Designing a minibinder against a copper-binding protein from Planctomycetota

The target is a copper-binding protein from Planctomycetota, possibly one domain of it.

Target sequence: MQTSRRLLTLGIILGLGLAAGCQRGPSGKDAKGQSYELKGKVTAVDLKKPAVTLDHQDIPGLMKAMQMEFRVEDAKLLEGIKPGDEVKGELVKEDSGPVITRLQKTVREP

Starting binder sequence: SPEEMEERIFRMVVQFIMNNVSKLKDRRVRRMLRRVIRENLSERKIRELLEMFPGDTREILESILAEPD

Here is the predicted structure of the unmutated complex.
């Protein structure tokens, strides 16, 4: 499964020309795999998609704070994640939309 | 309630835009999105929608809303 997805990702990388003109970009991932930090509170978890719904804080360069569902790269990222949890993570912009690639529960004090 | 429905539609619109940025050039997608926004969101929510996104995405959305149906 992951091998097939990586081959499809390589095919998407052929669209590298979309972002090739952005050679000076810091992480240099304007059109493919551009990553963003995300923080927020979990409001729902869907193990089958897999996806998580978050009340997220501003994601600089991408969008303002709101409640939104995000697909996750691997259902294992949702292990131990429950509604009400505060989380931090990373997402990558793909053609089909943002995908969470890292997700970690944070300790939240009252 | 009408406010809850509007908020739900607002979130669906934001999610659609985020998931389909490359398709916002397509005339049919632009028309569908424009209709959904105009028929379901108040002027205040439309302004909020425009403020959700920085830079190029906001400009694309503004252009969608400026076109006649």

All structures and binding effects here are model predictions, so experiments might show something different.

The first step combines Arg11Val and Gln15Tyr in the binder's first helix, and the modelled interface deteriorates sharply. Arg11 originally rests against the target's Met66, while Gln15 hydrogen-bonds to the backbone of the target's Glu69. The variant cannot be placed reliably on the target, so its contacts are unknown. Either mutation could be responsible, and the starting sequence remains the working design.

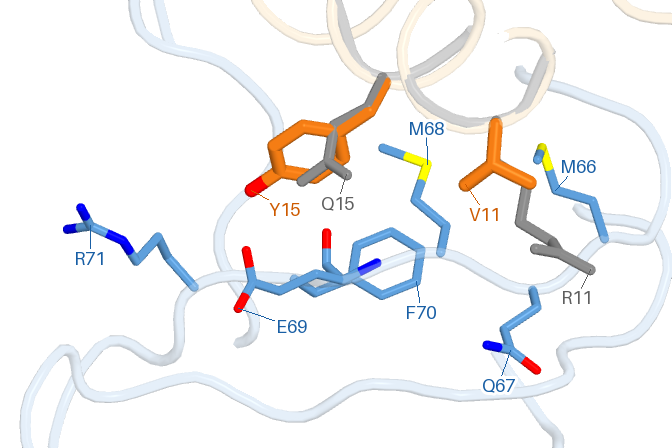
Arg11Val and Gln15Tyr overlaid on the earlier binding position near target Met66 and Glu69, with old side chains gray, new ones orange and target residues blue. Here and below, any dashes link polar atoms that lie close in one sampled model; the text follows the consensus of the predictions, so the two can differ.

Met18Glu, in the same helix, brings a large predicted loss and is discarded. Met18 nestles among the target's Leu62, Met63, Met68 and Pro98, whereas with glutamate no trustworthy binding arrangement emerges. The likely reason is that a carboxylate entering this hydrophobic patch must shed water without finding a polar partner.

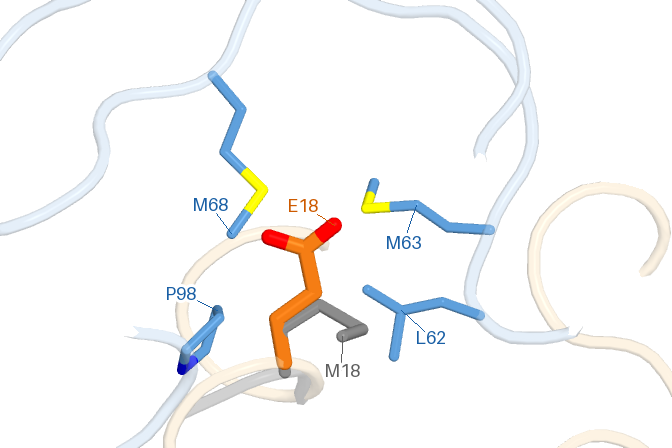
Met18Glu overlaid on the earlier binding position, with target Leu62, Met63, Met68 and Pro98.

With Pro54Gln, in the loop after the binder's third helix, the modelled interface improves greatly. Proline simply lies against the target's Gly61 and Leu62. Glutamine still touches Gly61, hydrogen-bonds to its backbone, and forms a backbone-to-backbone bond with Leu62. The binder's Met52 also gains contact with the target's Met63. Proline has a constrained backbone and no amide hydrogen, so replacing it with a long, flexible residue probably lets the two loops fit together better. This becomes the working design.

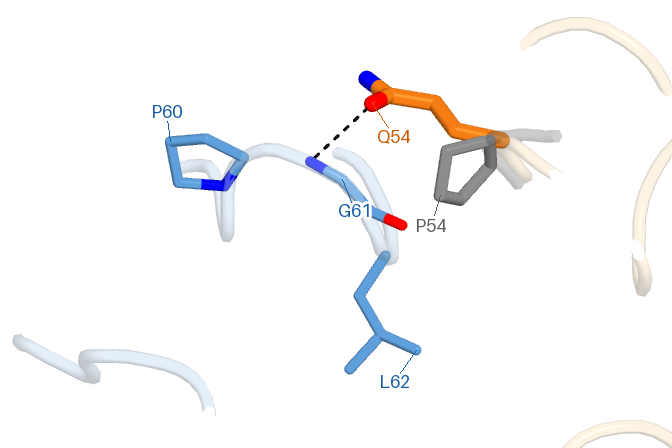
Pro54Gln beside target Pro60, Gly61 and Leu62, with the old binder overlaid on the new binding position.

Next comes Glu39Arg in the second helix, which leaves the modelled interface about as good as before. Glu39 only grazes the target's Arg5, and arginine finds no lasting partner. The binder shifts, bringing its Gln54 against the target's Leu62. Tolerance of a charge reversal suggests that position 39 contributes little, and the mutation is not kept.

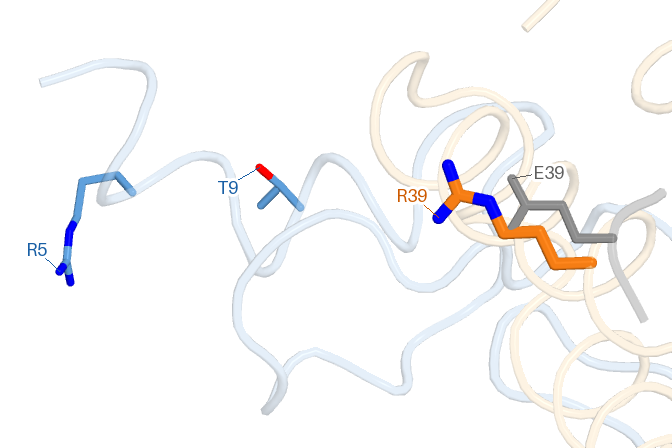
Glu39Arg near target Arg5 and Thr9.

Pairing Asn19Asp in the first helix with Gln54Arg in the loop produces a large predicted loss. Asn19 had brushed the target's Met68 and the stretch from Asp95 to Pro98. Now the binder sits differently, with Asp19 near the like-charged target Glu69. Arg54 leaves the target's Gly61 and Leu62 to contact and hydrogen-bond with Lys93 and Asp95. These new bonds apparently do not make up for the old arrangement, but neither mutation can be singled out. Both are dropped.

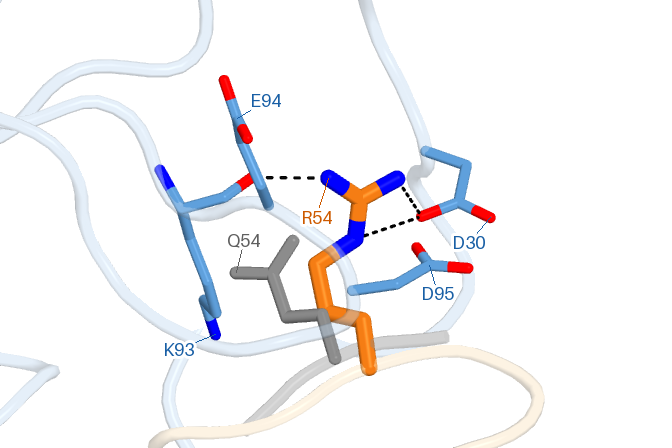
Gln54Arg near target Lys93, Glu94 and Asp95, with the old binder overlaid on the new binding position.

Arg28Phe, in the second helix, gives no appreciable predicted gain or loss. Neither side chain keeps in contact with the target, which probably explains why so large a chemical change matters so little. The working design retains Arg28.

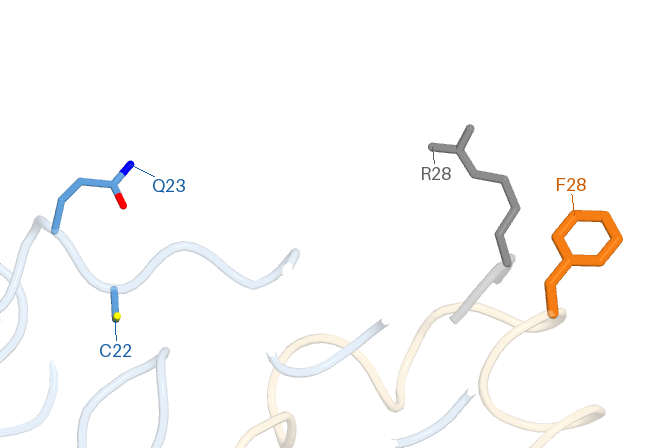
Arg28Phe with target Cys22 and Gln23.

When Gln15Tyr is combined with Glu39Gln, the modelled interface deteriorates. Tyrosine preserves Gln15's contact with the target's Met68 but loses the hydrogen bond to Glu69, and Gln39 gives up a faint contact with the target's Arg5. Because position 39 tolerated arginine, the missing bond is the likelier cause, although this step does not isolate it. Neither mutation is carried forward.

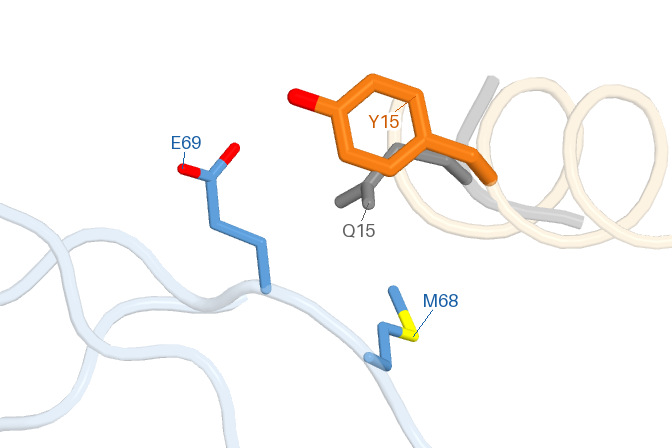
Gln15Tyr beside target Met68 and Glu69.

Thr57Glu, in the fourth helix, yields a predicted gain. Threonine hardly reaches the target's Lys93, whereas the longer, negatively charged glutamate forms a salt bridge with it. The binder's Gln54 also picks up contact with the target's Met63. Reach and complementary charge plausibly explain the result, and Glu57 joins the working design.

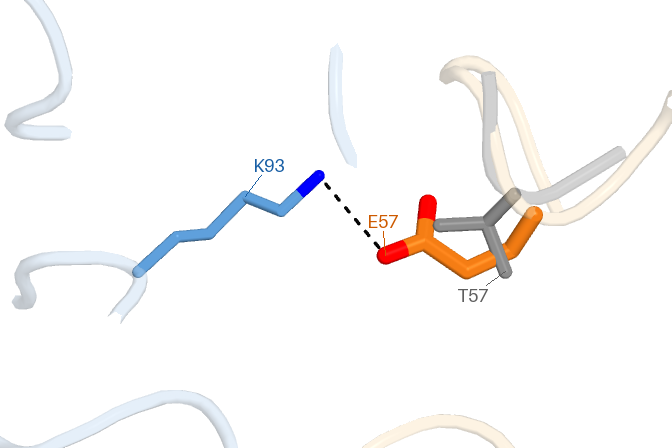
Thr57Glu beside target Lys93.

The next step, Gln54Asn, results in a predicted loss. Asparagine carries the same amide on a side chain one carbon shorter. It keeps the contacts with the target's Gly61 and Leu62, including the backbone pairing with Leu62, but loses the Gly61 hydrogen bond and the Met63 contact. Length seems to matter here, and Gln54 stays.

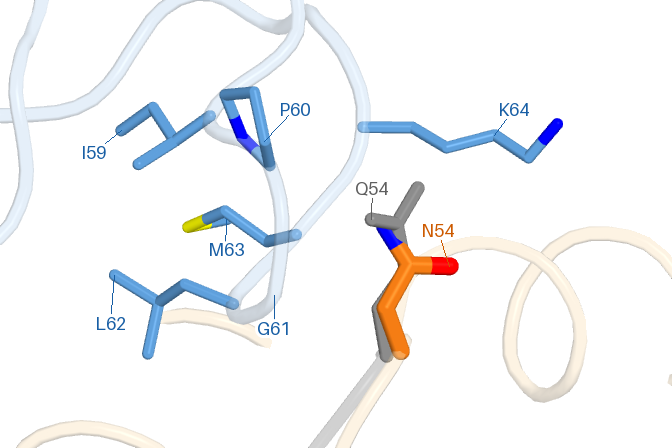
Gln54Asn along the target loop from Ile59 to Lys64.

Gln54Arg on its own leaves the modelled interface essentially level. Arginine also lacks the Gly61 hydrogen bond, but it lies against the target's Gly61, Leu62 and Met63, keeps the backbone pairing, and adds a salt bridge to the target's Asp58. Another forms between binder Glu51 and target Lys64. A long side chain can apparently trade one polar contact for another, so arginine alone is unlikely to explain the earlier result with Asn19Asp. The working design keeps glutamine.

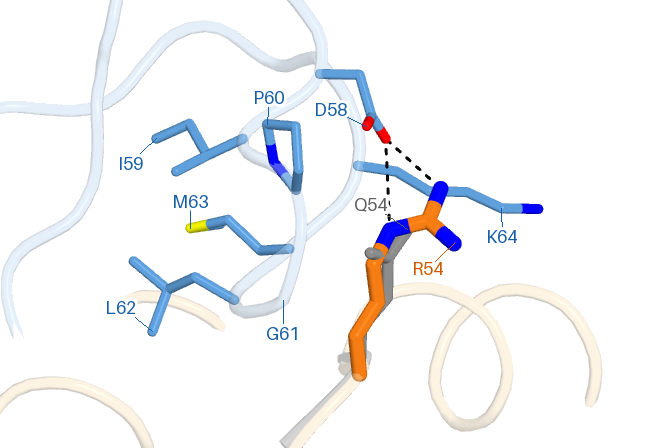
Gln54Arg along the target segment from Asp58 to Lys64.

After Val14Met in the first helix and Asn40Ser in the second, the modelled interface deteriorates substantially. Methionine touches the target's Met66 just as valine did, while serine loses Asn40's light contacts with the target's Arg6 and Thr9. These small differences do not explain so large a loss. Crowding at position 14 is possible but untested, and both mutations are set aside.

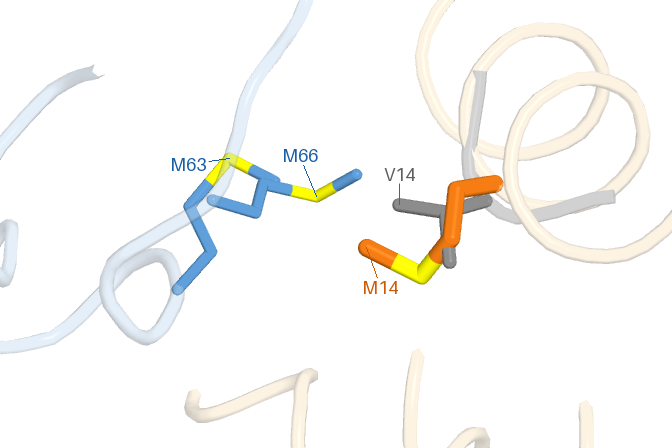
Val14Met near target Met63 and Met66.

Asn19Asp together with Val21Phe, both in the first helix, gives a predicted gain. Like asparagine, Asp19 only skims the target's Ser96, Gly97 and Pro98, though it now brushes Asp95 in place of Met68. Neither Val21 nor Phe21 has a persistent target contact. The contacts therefore leave the gain unexplained, and neither mutation can take sole credit. Both enter the working design.

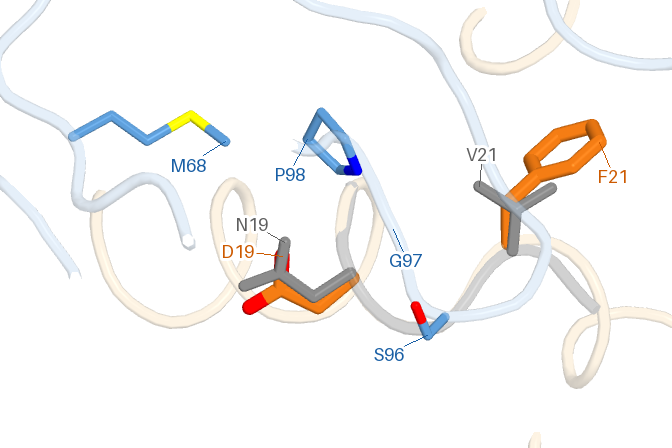
Asn19Asp and Val21Phe with target Met68, Ser96, Gly97 and Pro98.

With Glu57Pro, the modelled interface deteriorates. The salt bridge to the target's Lys93 disappears, leaving only a glancing contact with its Leu62. Proline may also disturb the fourth helix, but the comparison with both threonine and proline points to the value of the charge pair. Glu57 is retained.

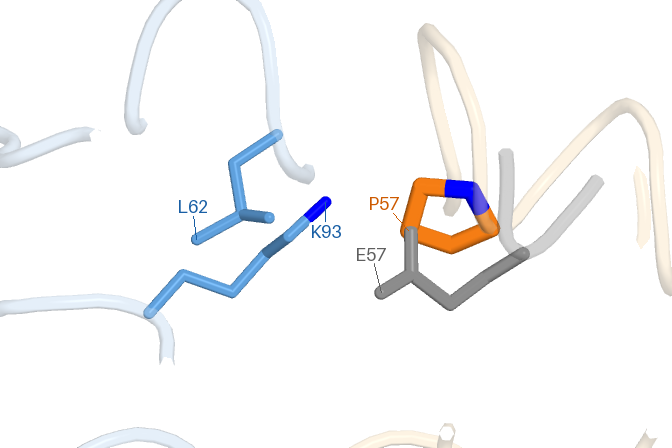
Glu57Pro with target Leu62 and Lys93.

Ser22Ala, in the first helix, makes little predicted difference. Serine hydrogen-bonds to the backbone of the target's Asp95, while alanine merely rests against that residue. The bond may be worth little over one to water, or alanine's preference for helices may compensate. The working design keeps Ser22.

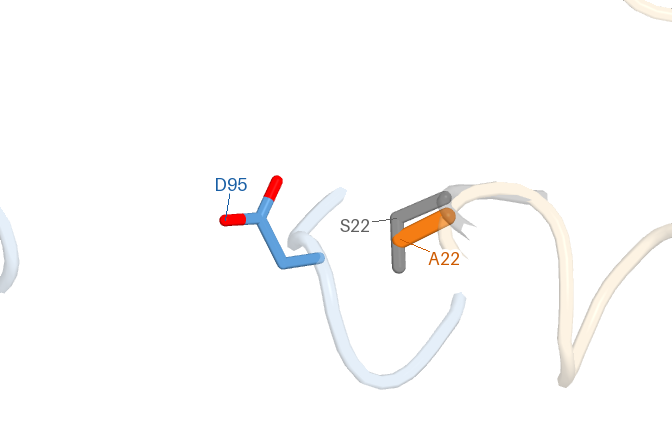
Ser22Ala beside target Asp95.

Under Met18Ile, the modelled interface holds steady. Isoleucine meets the same target residues as methionine: Leu62, Met63, Met68 and Pro98. Contacts also appear between binder Phe10 and target Met66, and between binder Val36 and target Thr9. Set beside the glutamate result, this suggests that the patch needs hydrophobic character more than one exact shape. Met18 stays.

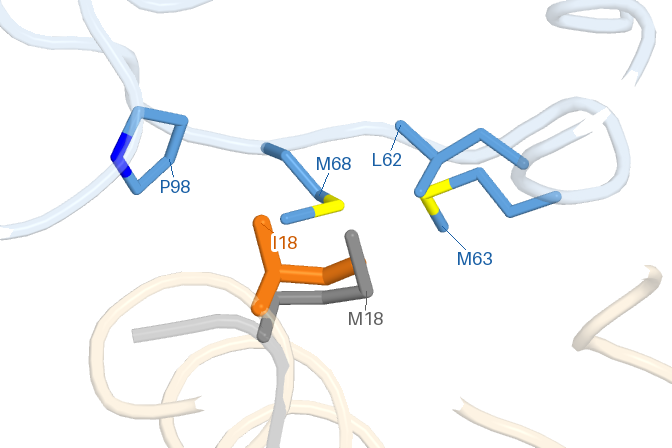
Met18Ile among target Leu62, Met63, Met68 and Pro98.

Met5Gln and Val13Trp, both in the first helix, lead to a predicted loss. Gln5 drops a marginal contact with the target's Arg6, and position 13 has no stable target contact before or after. Farther away, binder Met52 loses contact with target Met63. The bulky tryptophan might disturb the binder's own packing, but the cause is uncertain. The pair is not adopted.

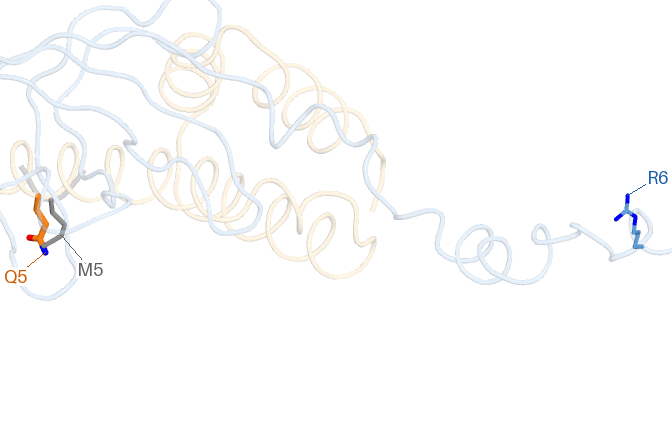
Met5Gln near target Arg6.

Val36Leu, in the second helix, comes out roughly even, with no clear predicted gain. Valine touches Ile12 of the target's helix, while leucine meets Leu10 and Ile13 instead. One hydrophobic contact seems to substitute for another, and the working design is unchanged.

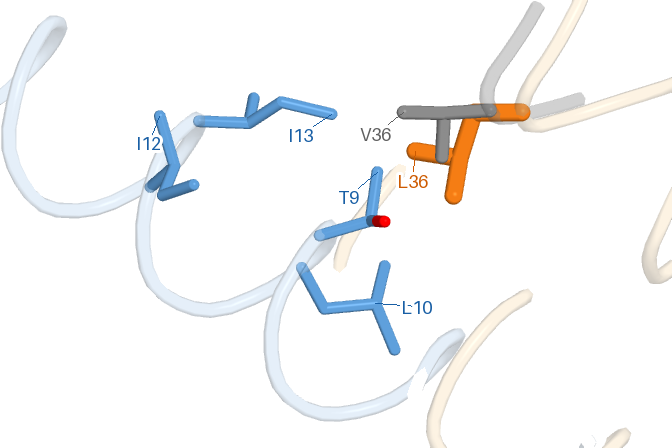
Val36Leu beside target Thr9, Leu10, Ile12 and Ile13.

The best design overall carries Asn19Asp, Val21Phe, Pro54Gln and Thr57Glu. It shows a large predicted gain over the start, and its interface is modelled with confidence.

Final binder sequence: SPEEMEERIFRMVVQFIMDNFSKLKDRRVRRMLRRVIRENLSERKIRELLEMFQGDEREILESILAEPD

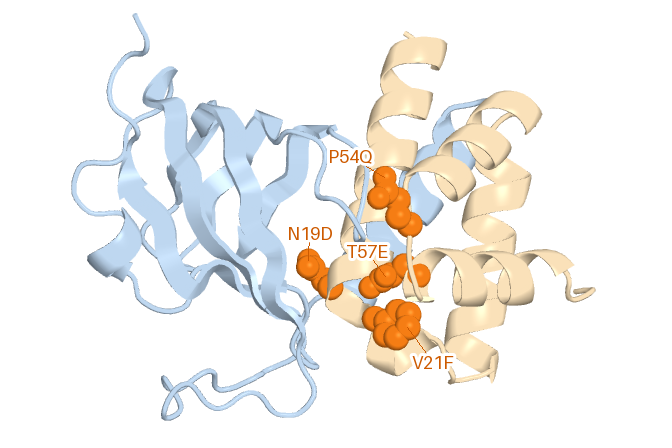
The final complex, with the target pale blue, the binder pale orange and the side chains that differ from the start shown as orange spheres.

Against this target, the predictions favor a hydrophobic side chain at binder position 18, methionine or isoleucine, facing the target's Leu62, Met63, Met68 and Pro98. Binder Arg11, Val14 and Met52 cover the neighboring target Met66, and Met52 also pairs with the backbone of target Lys64. Binder Met12, Phe16, Met32 and Val36 provide a second nonpolar surface for the target helix bearing Leu10, Ile12, Ile13 and Leu16, although only position 36 was varied.

Around these patches, the predictions favor a long polar residue at position 54, glutamine or arginine, that follows the target's Gly61 to Met63 and pairs with the Leu62 backbone. They also favor glutamate at 57 for the target's Lys93 and, less certainly, glutamine at 15 for the backbone of its Glu69. Asp19 and Phe21 are supported only as a pair, while positions 22, 28 and 39 tolerate the single changes tried. The choices to avoid, by these predictions, are a negative charge at 18, proline or the shorter asparagine at 54, and giving up the salt bridge at 57.